The starting design was a helical minibinder of 74 residues, modelled against a DUF7700 domain-containing protein from a Chloroflexota bacterium.

Target sequence: MSDEPATDQARVDAGGIAFAMRYRDDIAGDEGLCIEVRADVEGQDTELLRFDCFRVAPHYHYGPEADDERLMLDLTAAGDSLDWTLNVFERGRLRSMIERAGYESVAFGLNEHEVAEAMPRVVNAAREIVEGRQG

Starting binder: PSEEEYARARARQREARRQFREAKEEWERRGRTDEELKETIRRLALEMYEIQKKFPGIEYDVSEDQLYMILYEL

Folding the sequences together gives this model.
Amino acid sequence: MSDEPATDQARVDAGGIAFAMRYRDDIAGDEGLCIEVRADVEGQDTELLRFDCFRVAPHYHYGPEADDERLMLDLTAAGDSLDWTLNVFERGRLRSMIERAGYESVAFGLNEHEVAEAMPRVVNAAREIVEGRQG
Amino acid sequence: PSEEEYARARARQREARRQFREAKEEWERRGRTDEELKETIRRLALEMYEIQKKFPGIEYDVSEDQLYMILYEL
Repeated sequence: MSDEPATDQARVDAGGIAFAMRYRDDIAGDEGLCIEVRADVEGQDTELLRFDCFRVAPHYHYGPEADDERLMLDLTAAGDSLDWTLNVFERGRLRSMIERAGYESVAFGLNEHEVAEAMPRVVNAAREIVEGRQG
Repeated sequence: PSEEEYARARARQREARRQFREAKEEWERRGRTDEELKETIRRLALEMYEIQKKFPGIEYDVSEDQLYMILYEL
């Protein structure tokens, strides 16, 4: 039987967006779970936001139309970067962040109820990936 | 606001962040049950948020997204 995909990646589609999760270890001096928020924009699978929940320098990005605006997480304020990121998804911040990233049509069409219902799947996949890679 | 006002705001924000970090670390160490520390954390987060609004473009260590999450929880 074909092996299932490596446990270091997963994708969950809900509410007009997707959460594409992948463990990154190809970064000098750092590693961790990368979560991209993606959507179909004019027929193209497009990165809207990226959350790099790295061990040393966790940060997140507004999409490429915002010139790859990068915001470093203050770990005292955020706590654990993955927990913080998952809370962002669960607390309804995504619509405004997607709009700031330059994707107003996607933000307008976001179905927050469907995103909330998908969160257990996103959380489980994210946790499984990290646990499989970090022990 | 003038360059001098921005400089004072940056210093005030840096001090508020320092106090915020100390209060939050202690509050968590105590199991998140100390109500005076909780109120201090909330007040400092609001101060940082208000500085960021009053001084457009001011450099910050704690983004609006992070402050929102703190104020929502507390």

The binder's third helix lay across the target's Trp84, Val88, Arg91 and Arg93, while binder Ser63 and Asp65 reached toward the target's strand tyrosines. The first helix met a neighboring patch, formed by target Asp74, Thr76 and Ala77. However plausible they look, all the structures and binding effects here were computed, not measured. Each mutant was compared with the parent sequence, meaning the best design up to that point.

## Glutamine at 61

The first mutant had glutamine in place of Asp61, a binder loop residue that only grazed target Met72 and Asp74. For this variant, predicted affinity rose sharply, and it became the parent sequence.

Gln61 itself just brushed target Asp74, and some contacts shifted elsewhere. Removing a negative charge near that aspartate may have relieved repulsion, though the contacts alone do not explain so large an effect.

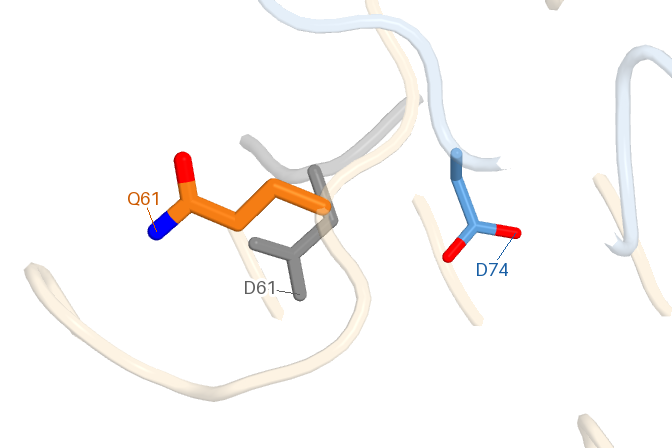
Glutamine (orange) in place of binder Asp61 (gray), with target Asp74 in blue. Each close-up shows one of several predicted models, with close polar atoms joined by dashes; the text follows the consensus of the predictions, so the two can differ.

## Glutamine at 20

Next came glutamine in place of Phe20, whose ring extended from the first helix to rest on target Thr76 and Ala77. With this swap, the modelled association seemed to deteriorate, and Phe20 stayed.

The glutamine hardly reached either residue, and binder Arg21 slipped off target Thr76. A flexible polar amide probably covered the methyl groups of this patch less well than a broad nonpolar ring.

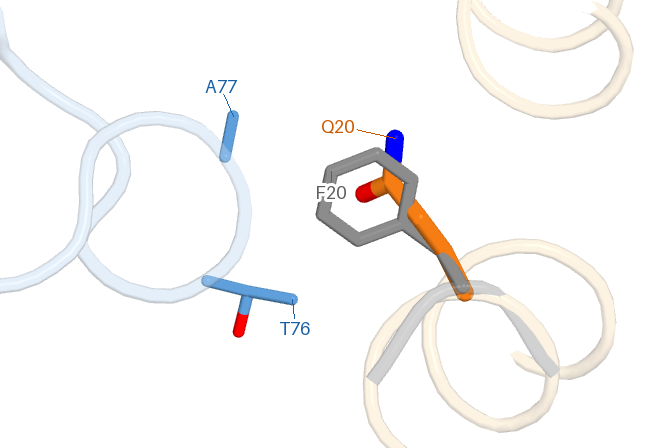
Glutamine in place of binder Phe20, beside target Thr76 and Ala77.

## Swaps at 60, 64 and 65

This mutant put asparagine in place of binder Tyr60, valine in place of Glu64 and asparagine in place of Asp65. The tyrosine had skimmed target Asp74, and the glutamate had formed a salt bridge with target Arg100. The aspartate had hydrogen-bonded to target Tyr60 and Tyr62 and leaned on Trp84.

Against the target, the prediction was a large loss in affinity, and the swaps were dropped. The binder could not be placed reliably. Removing acidic groups near the target's arginines may have hurt, but no single swap can be blamed.

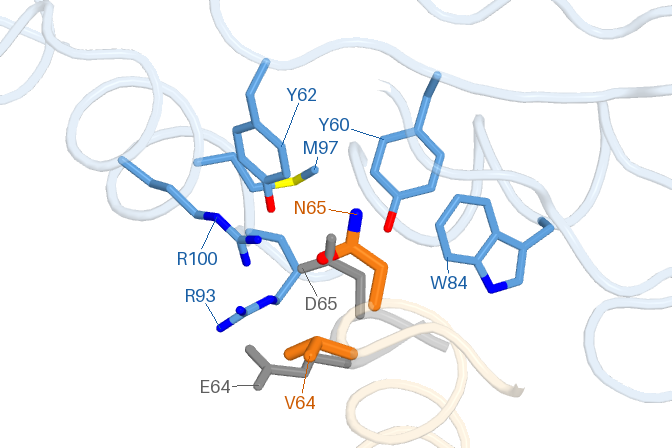
Asparagine in place of binder Asp65 and valine in place of Glu64, laid onto the parent's pose near target Tyr60, Tyr62, Trp84, Arg93 and Arg100.

## Aspartate at 69

Aspartate went in place of Met69, which lay on the third helix among target Trp84, Asn87, Val88, Arg91 and Arg93. Computed affinity fell far below that of the parent sequence, which was kept.

Asp69 hydrogen-bonded to target Trp84 and formed salt bridges with both arginines, while binder Glu73 lost its bridge to target Arg91. Drawing a short, charged side chain out of water is costly, and the new pairings probably failed to repay that cost.

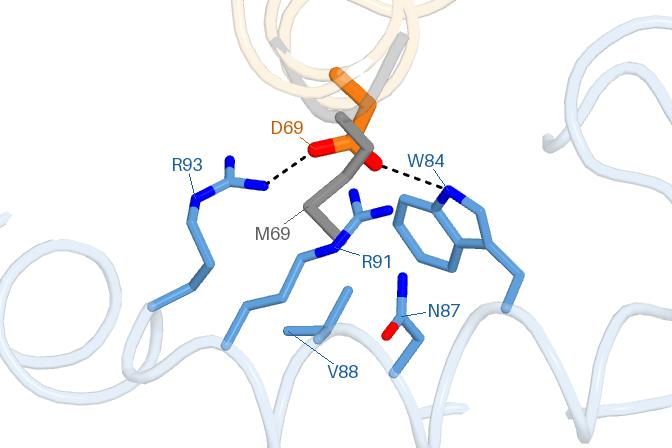
Aspartate in place of binder Met69, among target Trp84, Asn87, Val88, Arg91 and Arg93.

## Isoleucine at 68

One position earlier, isoleucine went in place of Tyr68, which rested against target Arg93. The predicted association appeared to weaken, so the tyrosine remained.

Ile68 still touched that arginine, but binder Glu73 let go of target Arg91, and binder Ser63 left target Leu71. A flat ring may suit the arginine better than a branched side chain, helping to seat the whole helix.

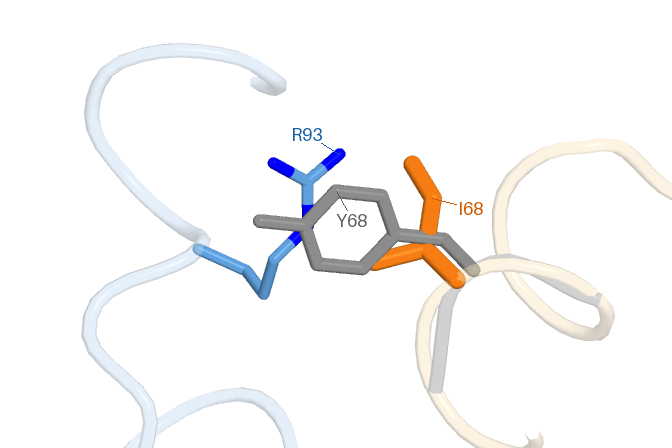
Isoleucine in place of binder Tyr68, next to target Arg93.

## Tryptophan at 65

This mutant carried tryptophan in place of Asp65, the hydrogen-bonding partner of target Tyr60 and Tyr62 and a neighbor of target Trp84. The computed result was a steep loss in affinity, and the swap was discarded.

No dependable bound arrangement emerged. Tryptophan cannot accept hydrogen bonds as a carboxylate does, and it was probably too bulky for the space as well.

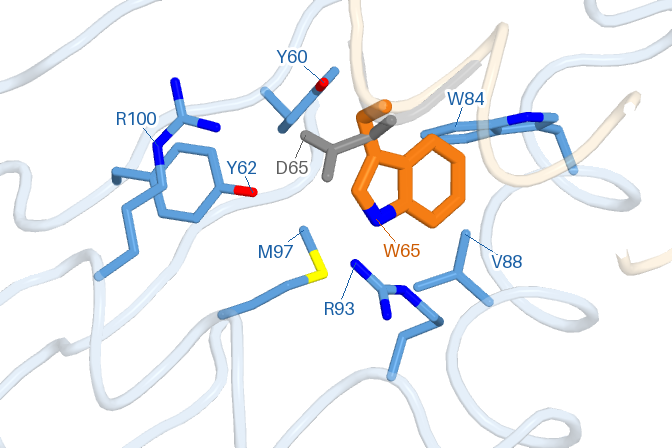
Tryptophan in place of binder Asp65, laid onto the parent's pose near target Tyr60, Tyr62, Trp84, Arg93 and Met97.

## Tryptophan at 48

On the second helix, tryptophan went in place of Met48, which had no lasting contact with the target. For this variant, predicted affinity rose, and Trp48 joined the parent sequence.

The new ring settled against target Asp74, Thr76 and Ala77. It apparently spanned a gap that methionine had left open, outweighing the loss of the salt bridge between binder Glu64 and target Arg100.

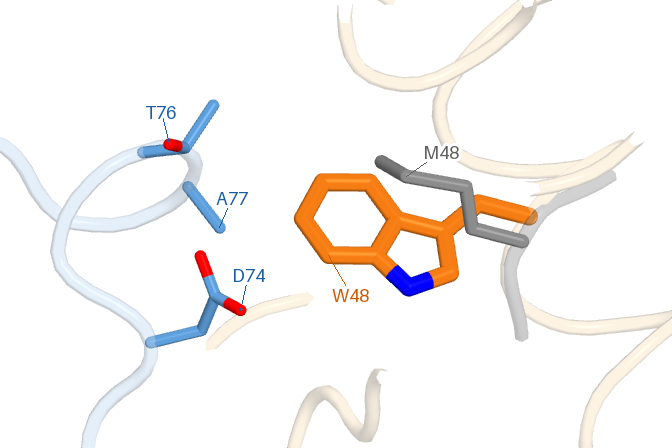
Tryptophan in place of binder Met48, with target Asp74, Thr76 and Ala77.

## Glutamine at 21

The next swap was glutamine in place of Arg21, which hydrogen-bonded to target Thr76. With it, the modelled association seemed to hold, and the parent sequence stayed as it was.

Gln21 rested against the threonine without that bond, while binder Lys24 gained a hydrogen bond to the backbone of target Ala77. The arginine's bond was probably worth little or easily replaced.

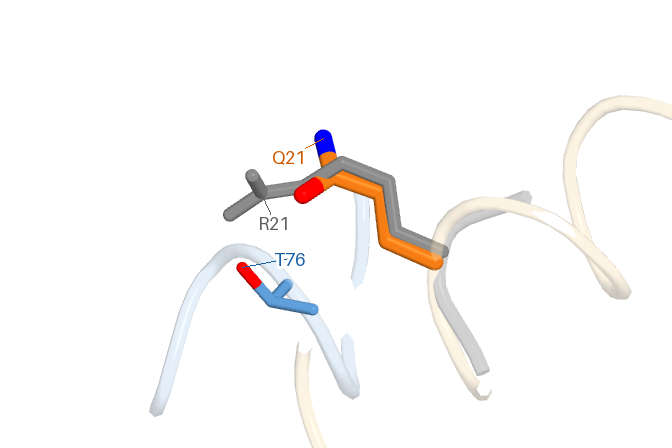
Glutamine in place of binder Arg21, beside target Thr76.

## Histidine at 17

Histidine went in place of Arg17, which formed a salt bridge with target Asp74 and both touched and hydrogen-bonded to target Thr76. The prediction showed essentially no change in affinity, and Arg17 was retained.

His17 kept only the nonbonded contact with the threonine, and binder Arg21 and Trp48 lost their links to it. The salt bridge may have added little, as often happens where water competes for the charges.

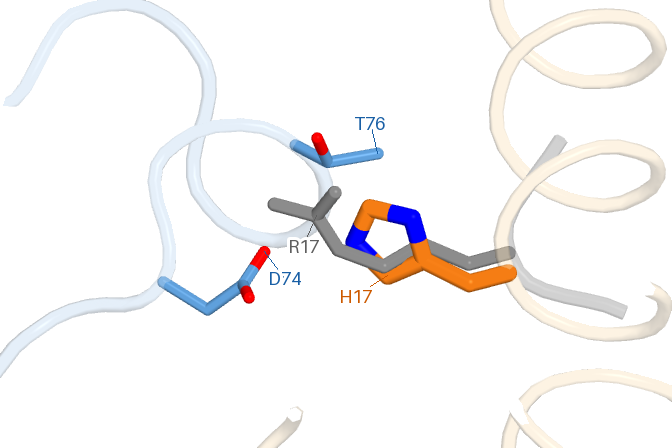
Histidine in place of binder Arg17, near target Asp74 and Thr76.

## Valine at 63

In the loop before the third helix, valine went in place of Ser63, which hydrogen-bonded to target Tyr60 and sat against target Leu71. Expected affinity fell steeply relative to the parent sequence, so serine stayed.

Val63 made only glancing contact with either residue, and contacts along the third helix rearranged. Valine has no hydroxyl, and the missing hydrogen bond was the likeliest cause.

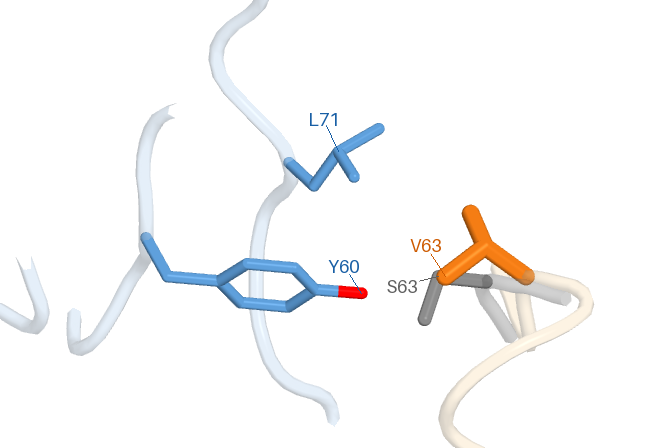
Valine in place of binder Ser63, with target Tyr60 and Leu71.

## Aspartate at 69, alongside Trp48

Aspartate in place of Met69 came up again, now in the parent sequence carrying Trp48. The methionine still touched target Trp84, Asn87, Val88, Arg91 and Arg93. The computed association seemed to deteriorate, and the swap was set aside.

As before, Asp69 hydrogen-bonded to the target's tryptophan and paired with the arginines. This time nothing was lost elsewhere, which suggests that the aspartate itself suited the site poorly.

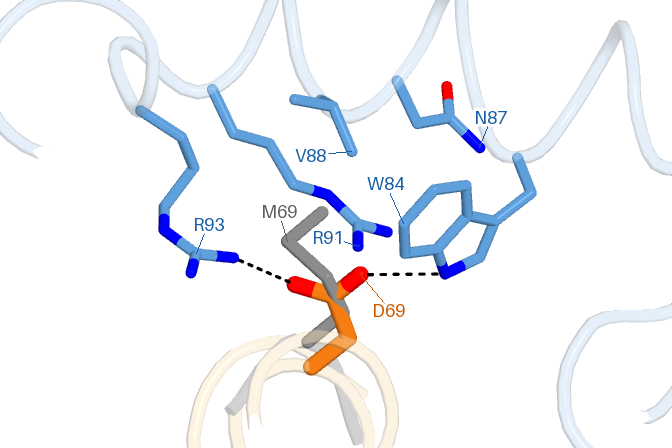
Aspartate in place of Met69 in the Trp48 binder, among target Trp84, Asn87, Val88, Arg91 and Arg93.

## Threonine at 48

Threonine went in place of Trp48, whose ring lay on target Asp74, Thr76 and Ala77. The prediction was a loss in affinity, and the tryptophan was kept.

Like the original methionine, Thr48 made no sustained contact with the target. Reaching this patch from the second helix seemed to take a large side chain.

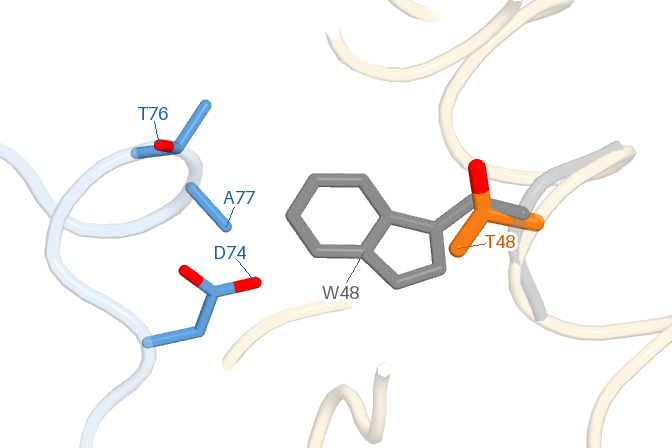
Threonine in place of binder Trp48, with target Asp74, Thr76 and Ala77.

## Swaps at 50, 62 and 66

This mutant combined arginine in place of Glu50, isoleucine in place of Val62 and threonine in place of Gln66. The glutamate, on the second helix, had no regular partner on the target, and the loop valine only brushed target Asp74 and Ala77. The glutamine, on the third helix, lay against target Leu73 and Trp84 and hydrogen-bonded to the Asp74 backbone.

Predicted affinity rose, and all three swaps entered the parent sequence. Ile62 now pressed on target Ala77, while Thr66 nestled against target Ala77, Ala78 and Trp84 and hydrogen-bonded to the tryptophan. Arg50 found no lasting partner, and binder Glu64 regained target Arg100. A closer fit around the alanines is a plausible reason, although the swaps were never tested separately.

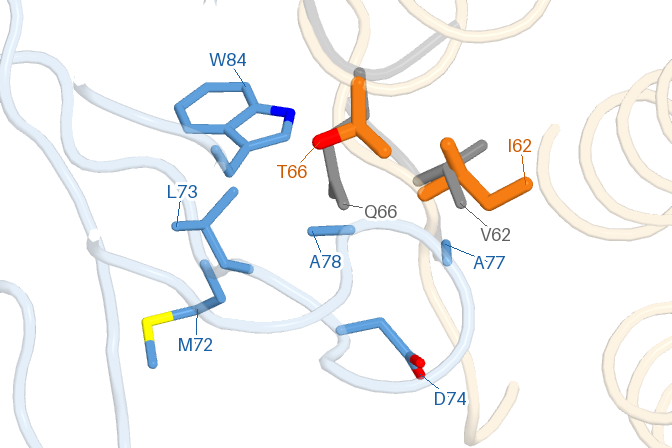
Threonine in place of binder Gln66 and isoleucine in place of Val62, near target Leu73, Asp74, Ala77, Ala78 and Trp84.

## Serine at 20

Back on the first helix, serine went in place of Phe20, which still covered target Thr76 and Ala77. The modelled association appeared to weaken, and the parent sequence was unchanged.

Ser20 had no regular contact with the target. Binder Lys24 gained hydrogen bonds to the backbone of both residues, and binder Ile70 met the alanine, but these apparently could not replace the ring's nonpolar surface.

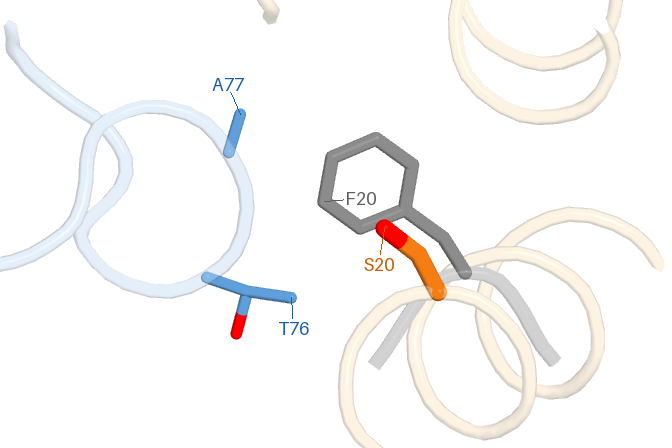
Serine in place of binder Phe20, with target Thr76 and Ala77.

## Swaps at 20, 68 and 69

This mutant had tyrosine in place of Phe20, tryptophan in place of Tyr68 and tyrosine in place of Met69. Phe20 had rested on target Thr76 and Ala77, Tyr68 on target Arg93, and Met69 on target Asn87, Val88, Arg91 and Arg93. The computed outcome was a large loss in affinity, and none was kept.

The rings at 20 and 68 preserved their contacts, and Tyr20 added a hydrogen bond to the backbone of target Ala77. Tyr69 touched target Trp84 and Asn87 but missed Val88 and both arginines. A rigid ring may have fitted poorly there, though the other swaps could share the blame.

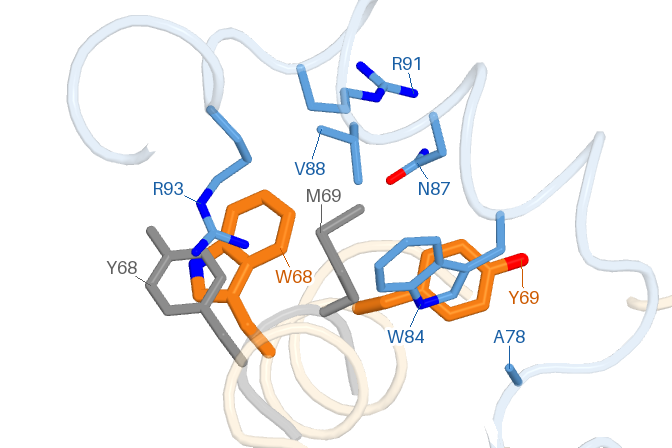
Tyrosine in place of binder Met69 and tryptophan in place of Tyr68, near target Trp84, Asn87, Val88, Arg91 and Arg93.

## Swaps at 17, 20 and 48

Next came serine in place of Arg17, isoleucine in place of Phe20 and serine in place of Trp48. Between them, the old residues had covered target Asp74, Thr76 and Ala77. Expected affinity dropped sharply, and the parent sequence stood.

Ser17 hydrogen-bonded to target Asp74 and touched Thr76, but binder Ile20 only grazed the alanine, and Ser48 found no partner. Binder Thr66 also stopped leaning on target Trp84. Losing both rings probably mattered most, since removing either alone had hurt.

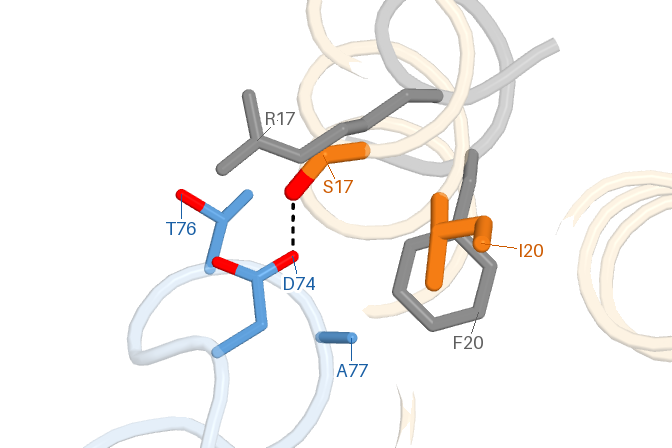
Serine in place of binder Arg17 and isoleucine in place of Phe20, with target Asp74, Thr76 and Ala77.

## Glutamine at 69

Glutamine went in place of Met69, the neighbor of target Asn87, Val88, Arg91 and Arg93. With this swap, the predicted association seemed to hold, and methionine stayed.

Gln69 lay against target Trp84 and Asn87, hydrogen-bonding to the tryptophan's backbone and to the asparagine. Binder Glu73 traded its salt bridge for a hydrogen bond to that same asparagine. Being neutral, flexible and about as long as methionine may have let glutamine fit where aspartate had not.

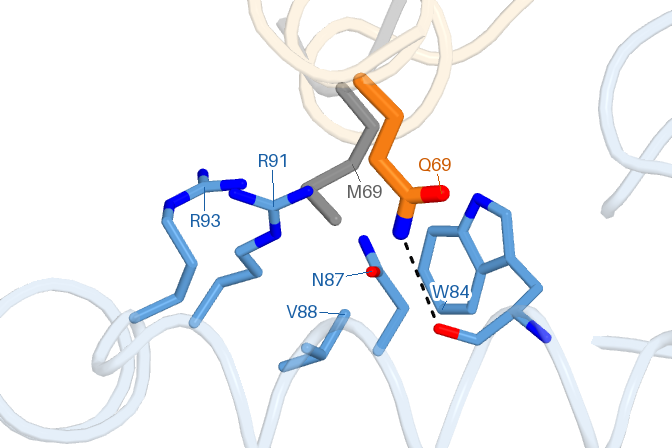
Glutamine in place of binder Met69, among target Trp84, Asn87, Val88, Arg91 and Arg93.

## Alanine at 21

This mutant carried alanine in place of Arg21, which by now only skimmed target Thr76. The prediction was no real change in affinity, and the swap was not carried forward.

Ala21 touched the threonine just as lightly. Together with the glutamine result, this suggested that the side chain at 21 contributed little.

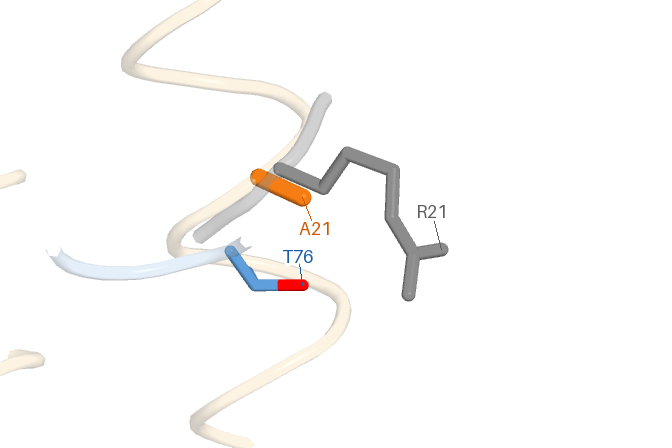
Alanine in place of binder Arg21, beside target Thr76.

## Threonine at 63

Threonine went in place of Ser63, which hydrogen-bonded to target Tyr60 and sat against both it and target Leu71. Computed affinity stayed about level, and serine was retained.

Thr63 preserved all of those contacts. Threonine is shaped much like valine but carries a hydroxyl, so the comparison pointed to the hydrogen bond as the important feature here.

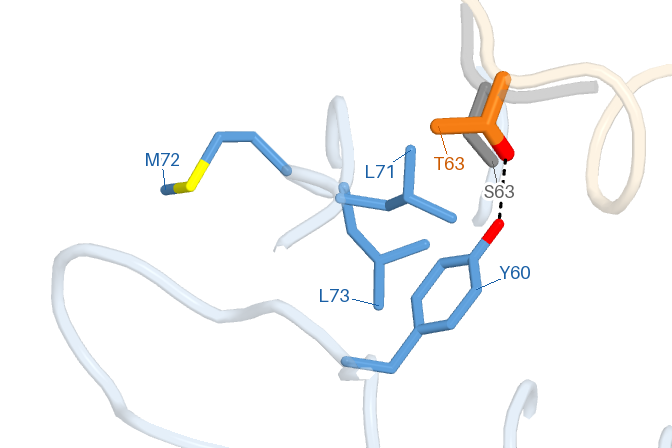
Threonine in place of binder Ser63, with target Tyr60, Leu71, Met72 and Leu73.

## What the predictions favor

The best design carried Trp48, Arg50, Gln61, Ile62 and Thr66. It was predicted to bind far better than the starting design, with a confidently modelled interface.

Final binder: PSEEEYARARARQREARRQFREAKEEWERRGRTDEELKETIRRLALEWYRIQKKFPGIEYQISEDTLYMILYEL

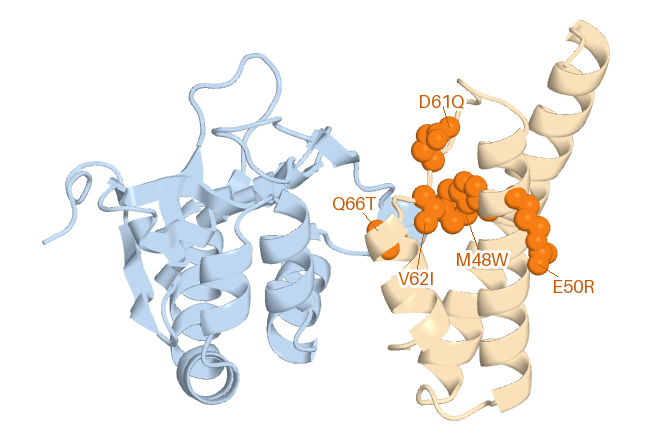
The final complex, with the target in pale blue, the binder in pale orange and the side chains that differ from the start as orange spheres.

At the target's Tyr60 and Tyr62, the predictions favor compact hydrogen-bonding partners: serine or threonine at binder position 63 and aspartate at 65. Over target Asp74, Thr76 and Ala77, they favor broad rings, with phenylalanine at binder position 20 and tryptophan at 48, and glutamine rather than aspartate nearby at 61. Along the target's helical face, they favor tyrosine at binder position 68 and a flexible, neutral methionine or glutamine at 69. Binder Ile62 and Thr66 fitted around the target's alanines, though their benefit appeared only as a group with Arg50.

Binder position 21 looks tolerant, and 17 accepted histidine. The changes to avoid are smaller side chains at 20 or 48, loss of the hydroxyl at 63, bulk at 65, isoleucine for the ring at 68 and aspartate at 69, however inviting the nearby arginines look.